Scientist: The target is the addiction module toxin RelE from Rodentibacter: MSWRQSLAWNIKFLPSAVKEFKKLDKTTSARIFSYLREVAKLDDPTMRGKGLTGNLAGYWRYRIGDYRVITQLQNGEMIITVIKINHRSKVYEKV

The starting antibody Fv, with VH and VL each numbered sequentially, is: VH: EVQLVESGGGLVQPGGSLRLSCAASGFTISSRKMHWVRQAPGKGLEWVAYINPGGSGTSYADSVKGRFTISADTSKNTAYLQMNSLRAEDTAVYYCARESRGLLFSIEYWGQGTLVTVSS VL: DIQMTQSPSSLSASVGDRVTITCRASQSIGNYLAWYQQKPGKAPKLLIYSATTLLSGVPSRFSGSRSGTDFTLTISSLQPEDFATYYCQQGDYSSRLYTFGQGTKVEIK

The two are predicted to dock like this:
Amino acid sequence: MSWRQSLAWNIKFLPSAVKEFKKLDKTTSARIFSYLREVAKLDDPTMRGKGLTGNLAGYWRYRIGDYRVITQLQNGEMIITVIKINHRSKVYEKV
Amino acid sequence: EVQLVESGGGLVQPGGSLRLSCAASGFTISSRKMHWVRQAPGKGLEWVAYINPGGSGTSYADSVKGRFTISADTSKNTAYLQMNSLRAEDTAVYYCARESRGLLFSIEYWGQGTLVTVSS
Amino acid sequence: DIQMTQSPSSLSASVGDRVTITCRASQSIGNYLAWYQQKPGKAPKLLIYSATTLLSGVPSRFSGSRSGTDFTLTISSLQPEDFATYYCQQGDYSSRLYTFGQGTKVEIK
């Protein structure tokens, strides 16, 4: 308990999300990473973003400009894992 | 050590008002999501409300929305539940409760509760 | 609103019995499901978070599992101190609401 209270959330990317992240222009990737770092500093990362439902139930989505970042919040371990980065125009297939 | 101590319960007539207090120690109240959960005599648990860390948002059960207000005062390290337009069905033990950092959507710390009786 | 349907409402068991309590969510909630124990006159006590993870200090005879929207709390060998009421709970997934199941009272046979 006490050690958990002193730690920030850690950000990790799945290998496939790393590939998606690398395809973004530098301005976009910097904005996304900066936003995620601010979320990781929160005591509760669910204070931002939205919990997903349906076949994506259990995942947490953040919106940064025209992009949607799908994450998994690893409860207890305090890890935010980036699963997917989608452009808004493709949301109906993969959100 | 985390402790939560509720107070302010008692007997009140229908239509009346009551404010419950939850004095916190061992942590800064604005740093955690705080809840009120109630339990009518012989019945199950019913979630009532929460307030986000720093007071950045609140949520209420439909059964109390518009009548109850959750708040927190960091200078007194105390959370409150203002209950207005009380009804007989609001009769319950009211627990103050806190989530833990890193244990999302789970309520780890609970007070011992304070009884509210709404009766003519 | 997400409804949590808990069953059975009560059960009678003997010390040493294996006890199984189920909770069904009305829609997918991922693993964000907690289990609580409550003894008469006392506040609830968190046992399990994230559907399957025991809170530190909770005896290993308690376990949780998930299959889709069905969640199970199991007590492998019931002890005298385990006679209590058990609740499942989900929270703040999409509606910003928390919901408890109706409870399961475990009584001595």

All structures and effects on binding here are computed, not measured.

What does VL S28→M do, where serine grazes target A57?

Colleague: It is predicted to bind better and is kept. Methionine only brushes target G54 and A57, and VH L103 loses a backbone hydrogen bond to target N75, so the contacts don't explain the gain.

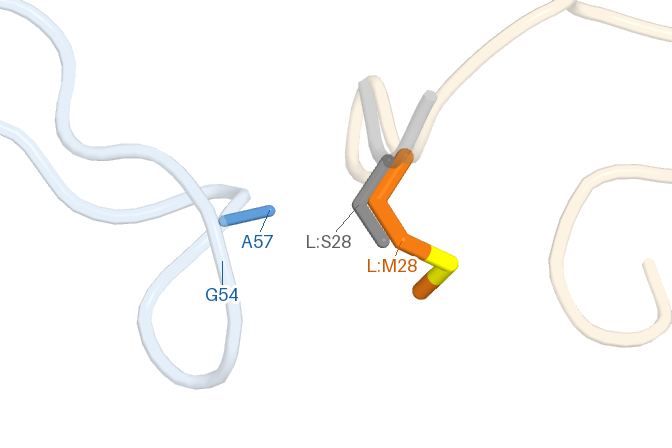
VL S28→M near G54 and A57, with the old side chain gray, the new orange and target residues blue. The close-ups each come from a single predicted structure, whose polar contacts are dashed; the description keeps to bonds found in a majority of the models.

Scientist: And VH L103→A, where leucine rests against target R4?

Colleague: A large predicted loss. No reliable pose emerges, so the cause is unclear.

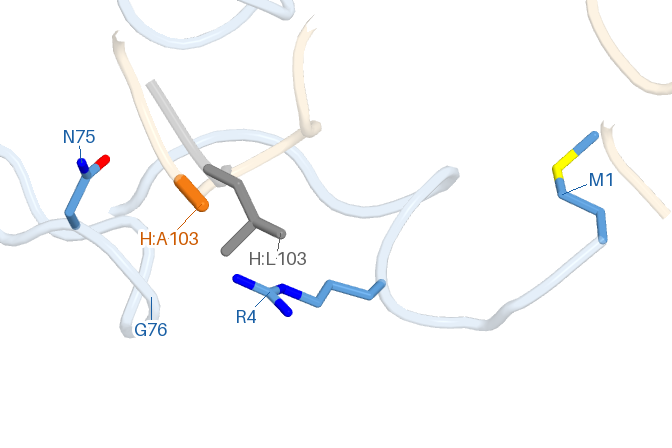
VH L103→A with target R4, N75 and G76.

Scientist: VL Y32 lies against target G58. What about Y32→F?

Colleague: Predicted binding is about unchanged, and tyrosine stays. Phenylalanine still covers G58, suggesting the hydroxyl matters little.

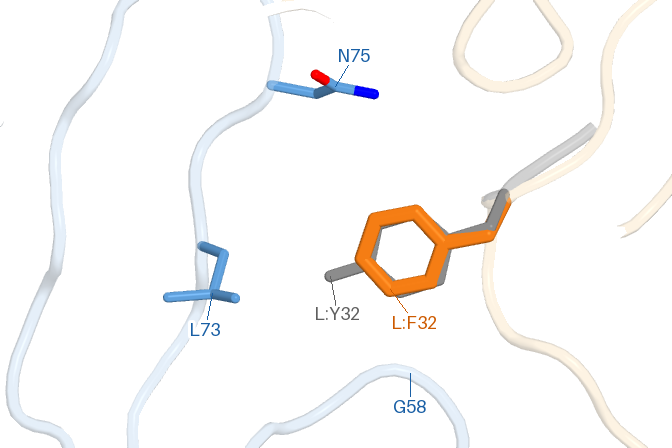
VL Y32→F with target G58, L73 and N75.

Scientist: What of VH F105→V, in CDR-H3, where the ring meets target T46 and W60?

Colleague: That is expected to be a much weaker binder, with no dependable pose. Valine is probably too short to replace the ring.

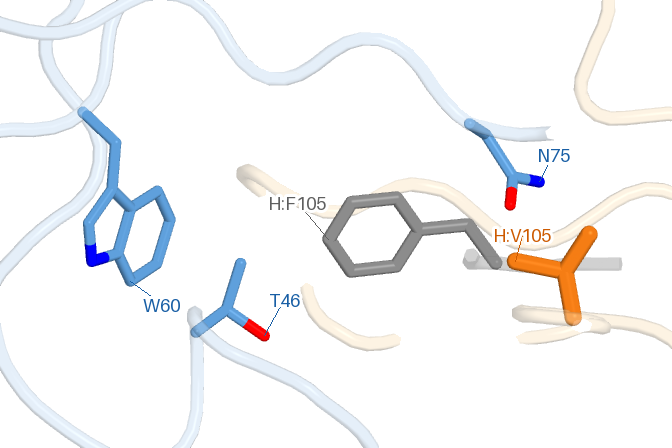
VH F105→V with target T46 and W60.

Scientist: VL Y93, in CDR-L3, contacts target L52, A57 and G58, hydrogen bonding to the L52 and G58 backbones. What does Y93→G do?

Colleague: It is predicted to bind far better and joins VL M28 in the best design so far. Glycine merely skims target G51 and W60, but hydrogen bonds to the target backbone appear from VL Y32 to L73 and from VL R96 to T46 and G49. Removing bulk may let these neighbours settle closer.

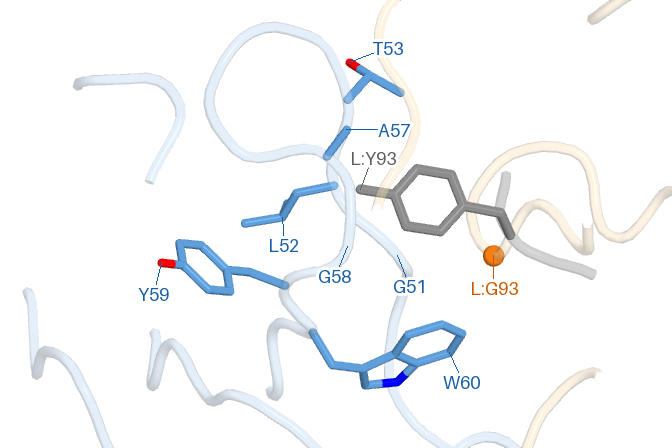
VL Y93→G with target G51, L52, A57, G58 and W60.

Scientist: And VH I107→L + VL Y32→F? The isoleucine has no steady contact, while the tyrosine now meets target G58 and N75 besides bonding to L73.

Colleague: The pair is predicted to be harmless but no help, and is dropped. Leucine finds no steady partner, and phenylalanine only grazes those three residues. The lost hydrogen bond seems dispensable.

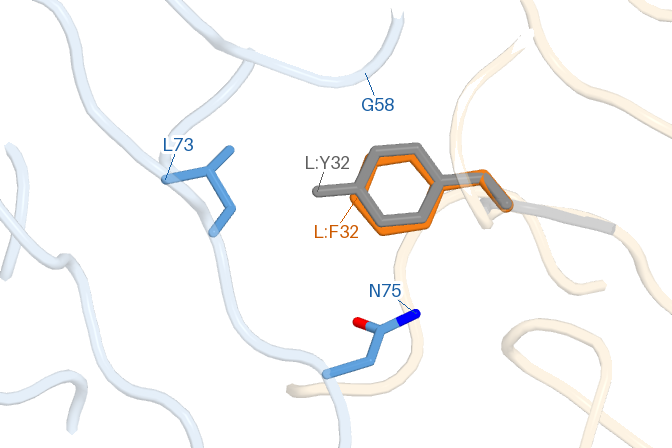
VL Y32→F with target G58, L73 and N75.

Scientist: What about VL M28→R + VL Y32→W, changing that tyrosine and the methionine brushing target G54 and A57?

Colleague: A predicted gain, and both carry forward. Arginine lightly touches target G54, N55 and A57. Tryptophan lies against target G58, L73 and N75 and hydrogen bonds to the G58 backbone. Its broader ring may fit this surface better, though neither mutation can be credited alone.

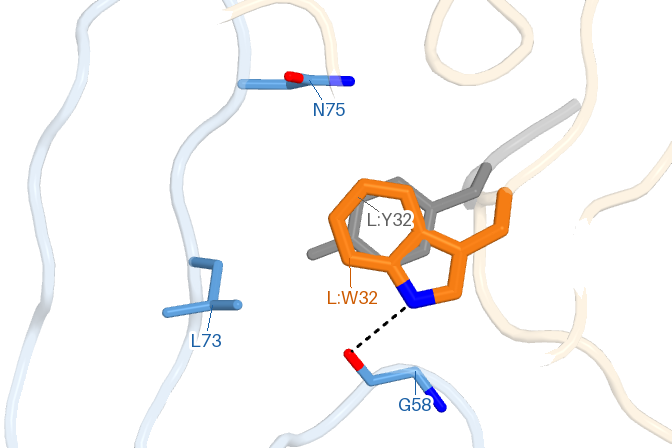
VL Y32→W with target G58, L73 and N75.

Scientist: VH G55, in CDR-H2, has no steady target contact. How does G55→E fare?

Colleague: It is predicted to bind worse. Glutamate meets target M47 and forms a salt bridge with target R48, but VH P53 leaves M47, and VL R96 loses its bond to target G49. The new pairing may shift the binder off better contacts.

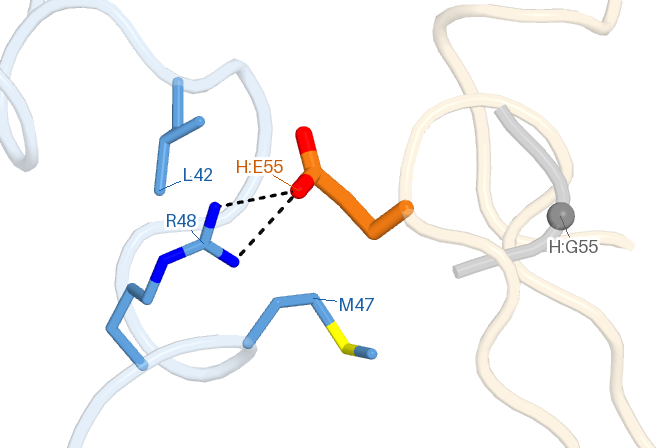
VH G55→E with target M47 and R48, the old binder overlaid on the new pose.

Scientist: And VL S94→Y, where serine skims target G51 and T53?

Colleague: Essentially no predicted change, so serine remains. Tyrosine leans on target K50 and T53, and VL G93 gains a backbone hydrogen bond with target G51. Added contacts need not improve a design.

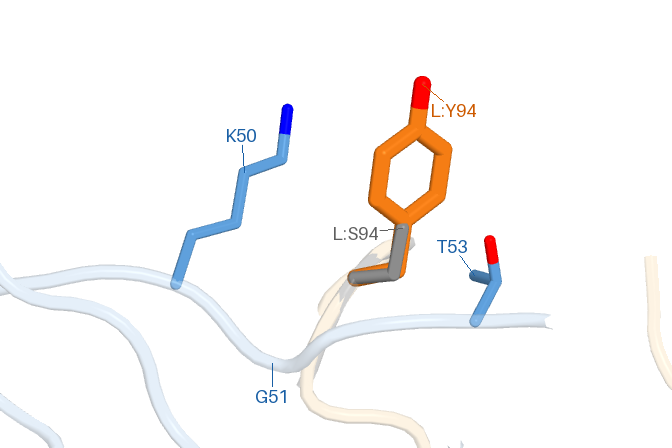
VL S94→Y with target K50, G51 and T53.

Scientist: VL G30, in CDR-L1, just reaches target A57 and G58. What about G30→L?

Colleague: It is predicted to be very harmful. Leucine presses on target G58 and Y59, and VL R28 bonds to the target N55 backbone, but VH F105 loses target W60 and VL R96 loses target T46. The added bulk may lever those contacts apart.

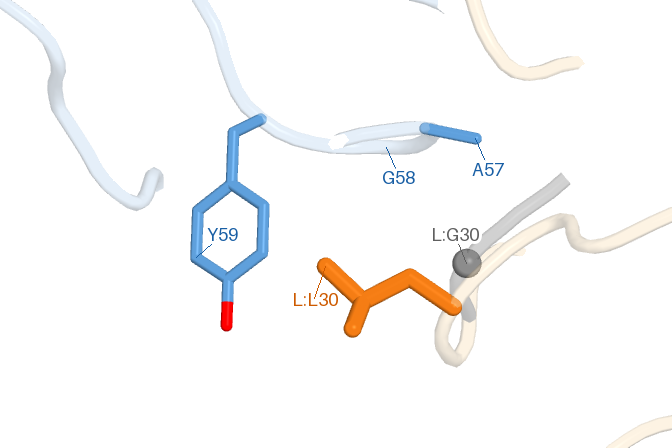
VL G30→L with target A57, G58 and Y59.

Scientist: What does VL Y49→P do, where a framework tyrosine covers target N75 and G76?

Colleague: A weaker binder is expected. Proline hardly reaches N75, and VL S50 touches it without its former hydrogen bond. The salt bridge from VH K33 to target D44 also goes, as does the bond from VL R96 to target T46. The ring probably helps seat the antibody.

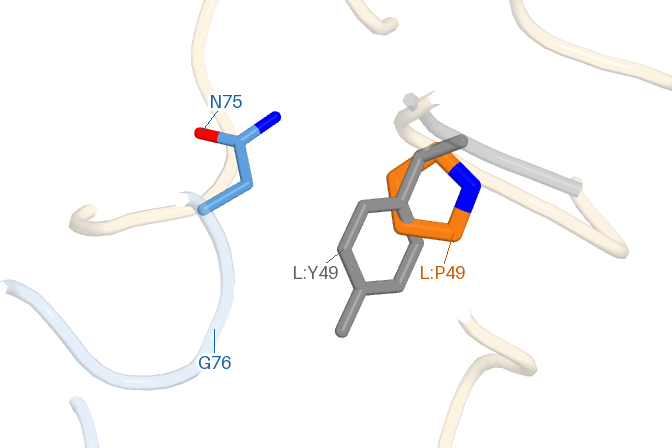
VL Y49→P with target N75 and G76.

Scientist: And VH G55→E + VH L103→M? The glycine has no steady partner, and the leucine now only brushes target N75 and G76.

Colleague: Together they are predicted to bind far worse. Glutamate again replaces VH P53 against target M47, and methionine grazes N75. VL W32 loses N75, and VL R96 loses target T46. The loss exceeds that of G55→E alone, suggesting methionine adds harm.

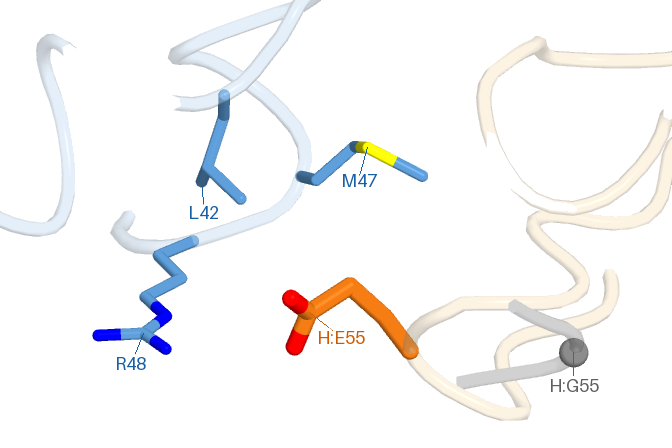
VH G55→E with target M47 and R48, the old binder overlaid on the new pose.

Scientist: What about VL S94→R, at the serine beside target G51 and T53?

Colleague: The predicted loss is large. Arginine contacts target K50 and T53 as tyrosine does, but puts a positive charge beside that lysine. Since tyrosine is tolerated, repulsion is a likelier cause than size.

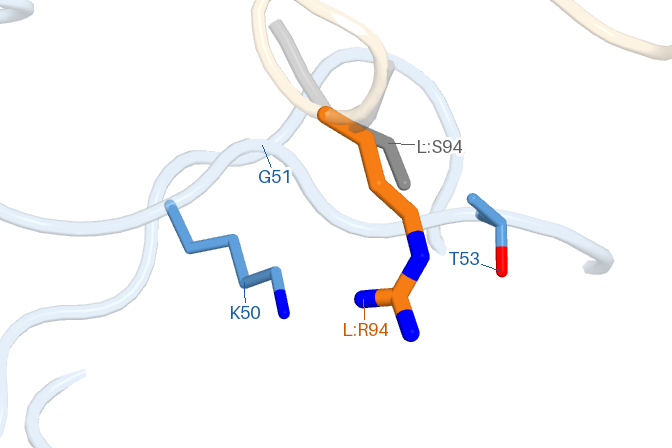
VL S94→R with target K50, G51 and T53.

Scientist: VH R101 forms a salt bridge with target D43, bonds to the L7 backbone and rests on M78. What does R101→Y do?

Colleague: It is predicted to bind much worse. Tyrosine touches target L7 and M78 and bonds to the A8 backbone, but the salt bridge disappears, along with the bonds from VL R96 to target T46 and G49. The charge pair probably anchors the loop.

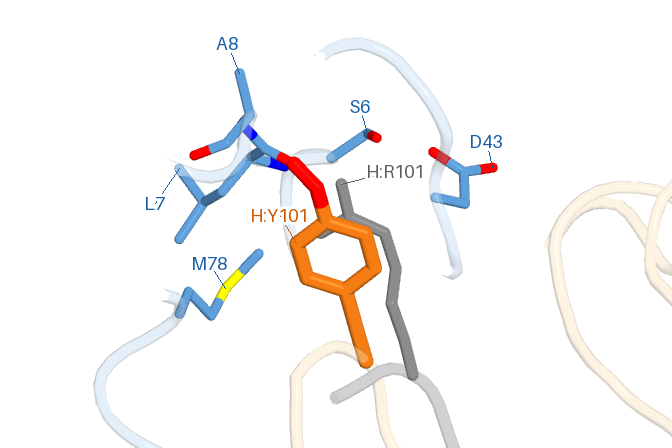
VH R101→Y with target L7, A8, D43 and M78.

Scientist: And VH R101→N, at that same partner of target D43?

Colleague: A far weaker binder is expected, and its pose is uncertain. Asparagine presumably lacks both the reach and the charge needed.

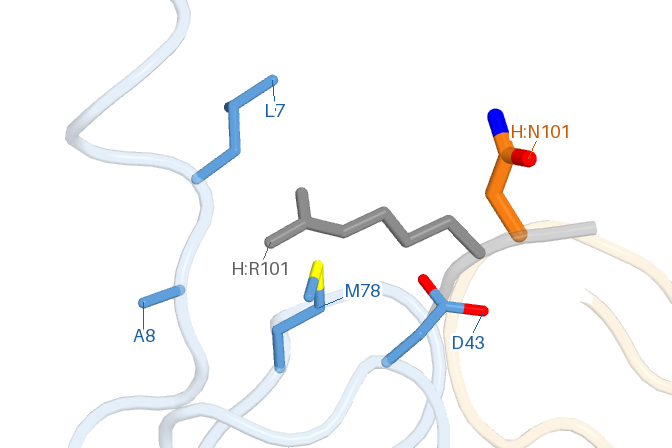
VH R101→N with target L7, D43 and M78, the variant overlaid on the earlier pose.

Scientist: What of VH G55→E + VL L97→R, where neither original residue steadily touches the target?

Colleague: The pair is predicted to be harmful. Arginine finds no steady partner, while glutamate meets target M47 and VH P53 loses it. That exchange recurs in every G55→E design, making it a plausible cause.

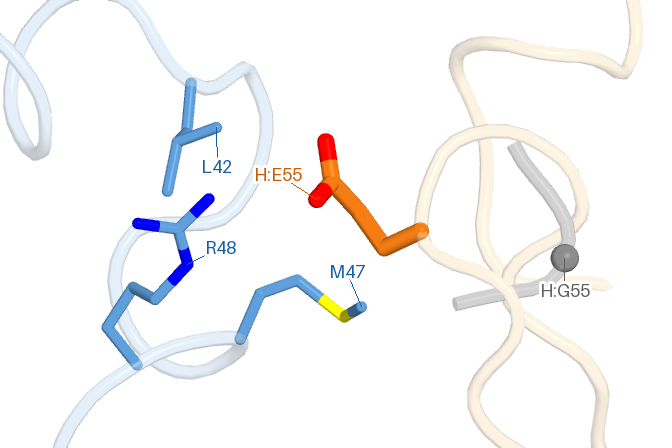
VH G55→E with target M47 and R48, the old binder overlaid on the new pose.

Scientist: And VH L103→P, at the leucine skimming target N75 and G76?

Colleague: It is predicted to bind far worse, with no trustworthy pose. Alanine also fares badly, as does methionine in a pair, so leucine may support the shape of CDR-H3 despite its light contacts.

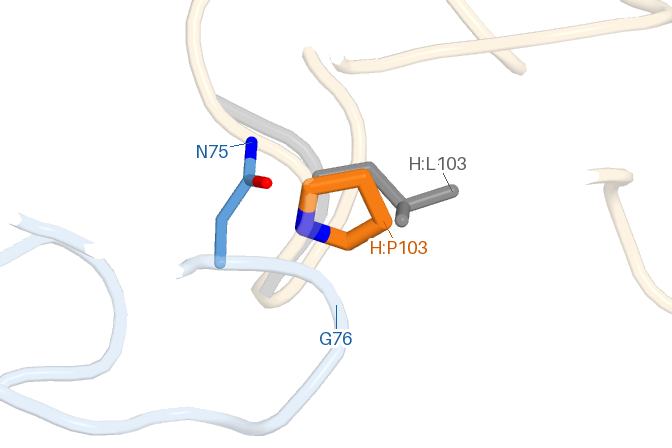
VH L103→P with target N75 and G76.

Scientist: Which design is best overall?

Colleague: The one carrying VL S28→R + VL Y32→W + VL Y93→G, which has a confidently modelled interface and is predicted to bind far better than the start: VH: EVQLVESGGGLVQPGGSLRLSCAASGFTISSRKMHWVRQAPGKGLEWVAYINPGGSGTSYADSVKGRFTISADTSKNTAYLQMNSLRAEDTAVYYCARESRGLLFSIEYWGQGTLVTVSS VL: DIQMTQSPSSLSASVGDRVTITCRASQRIGNWLAWYQQKPGKAPKLLIYSATTLLSGVPSRFSGSRSGTDFTLTISSLQPEDFATYYCQQGDGSSRLYTFGQGTKVEIK

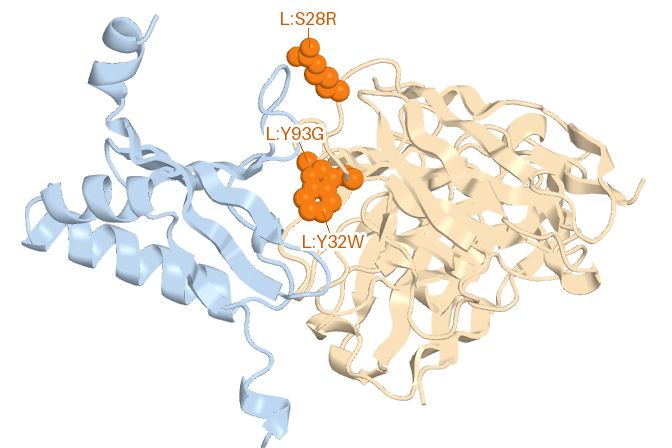
The final complex, with the target pale blue, the binder pale orange and side chains differing from the start as orange spheres.

Scientist: What does this target want from a binder?

Colleague: The predictions favor an intact CDR-H3: a long positive side chain at VH 101 for target D43, leucine at VH 103, and an aromatic ring at VH 105 against target T46 and W60. VH L104, never mutated here, nestles among target W9, P45, L73 and N75.

In VL, they favor aromatic rings at 32 and 49 around target N75, and glycine at 30 and 93, apparently leaving room for VL R96 to reach the target backbone. They disfavor positive charge at VL 94 beside target K50, and glutamate at VH 55, whose new contacts come at the expense of existing ones.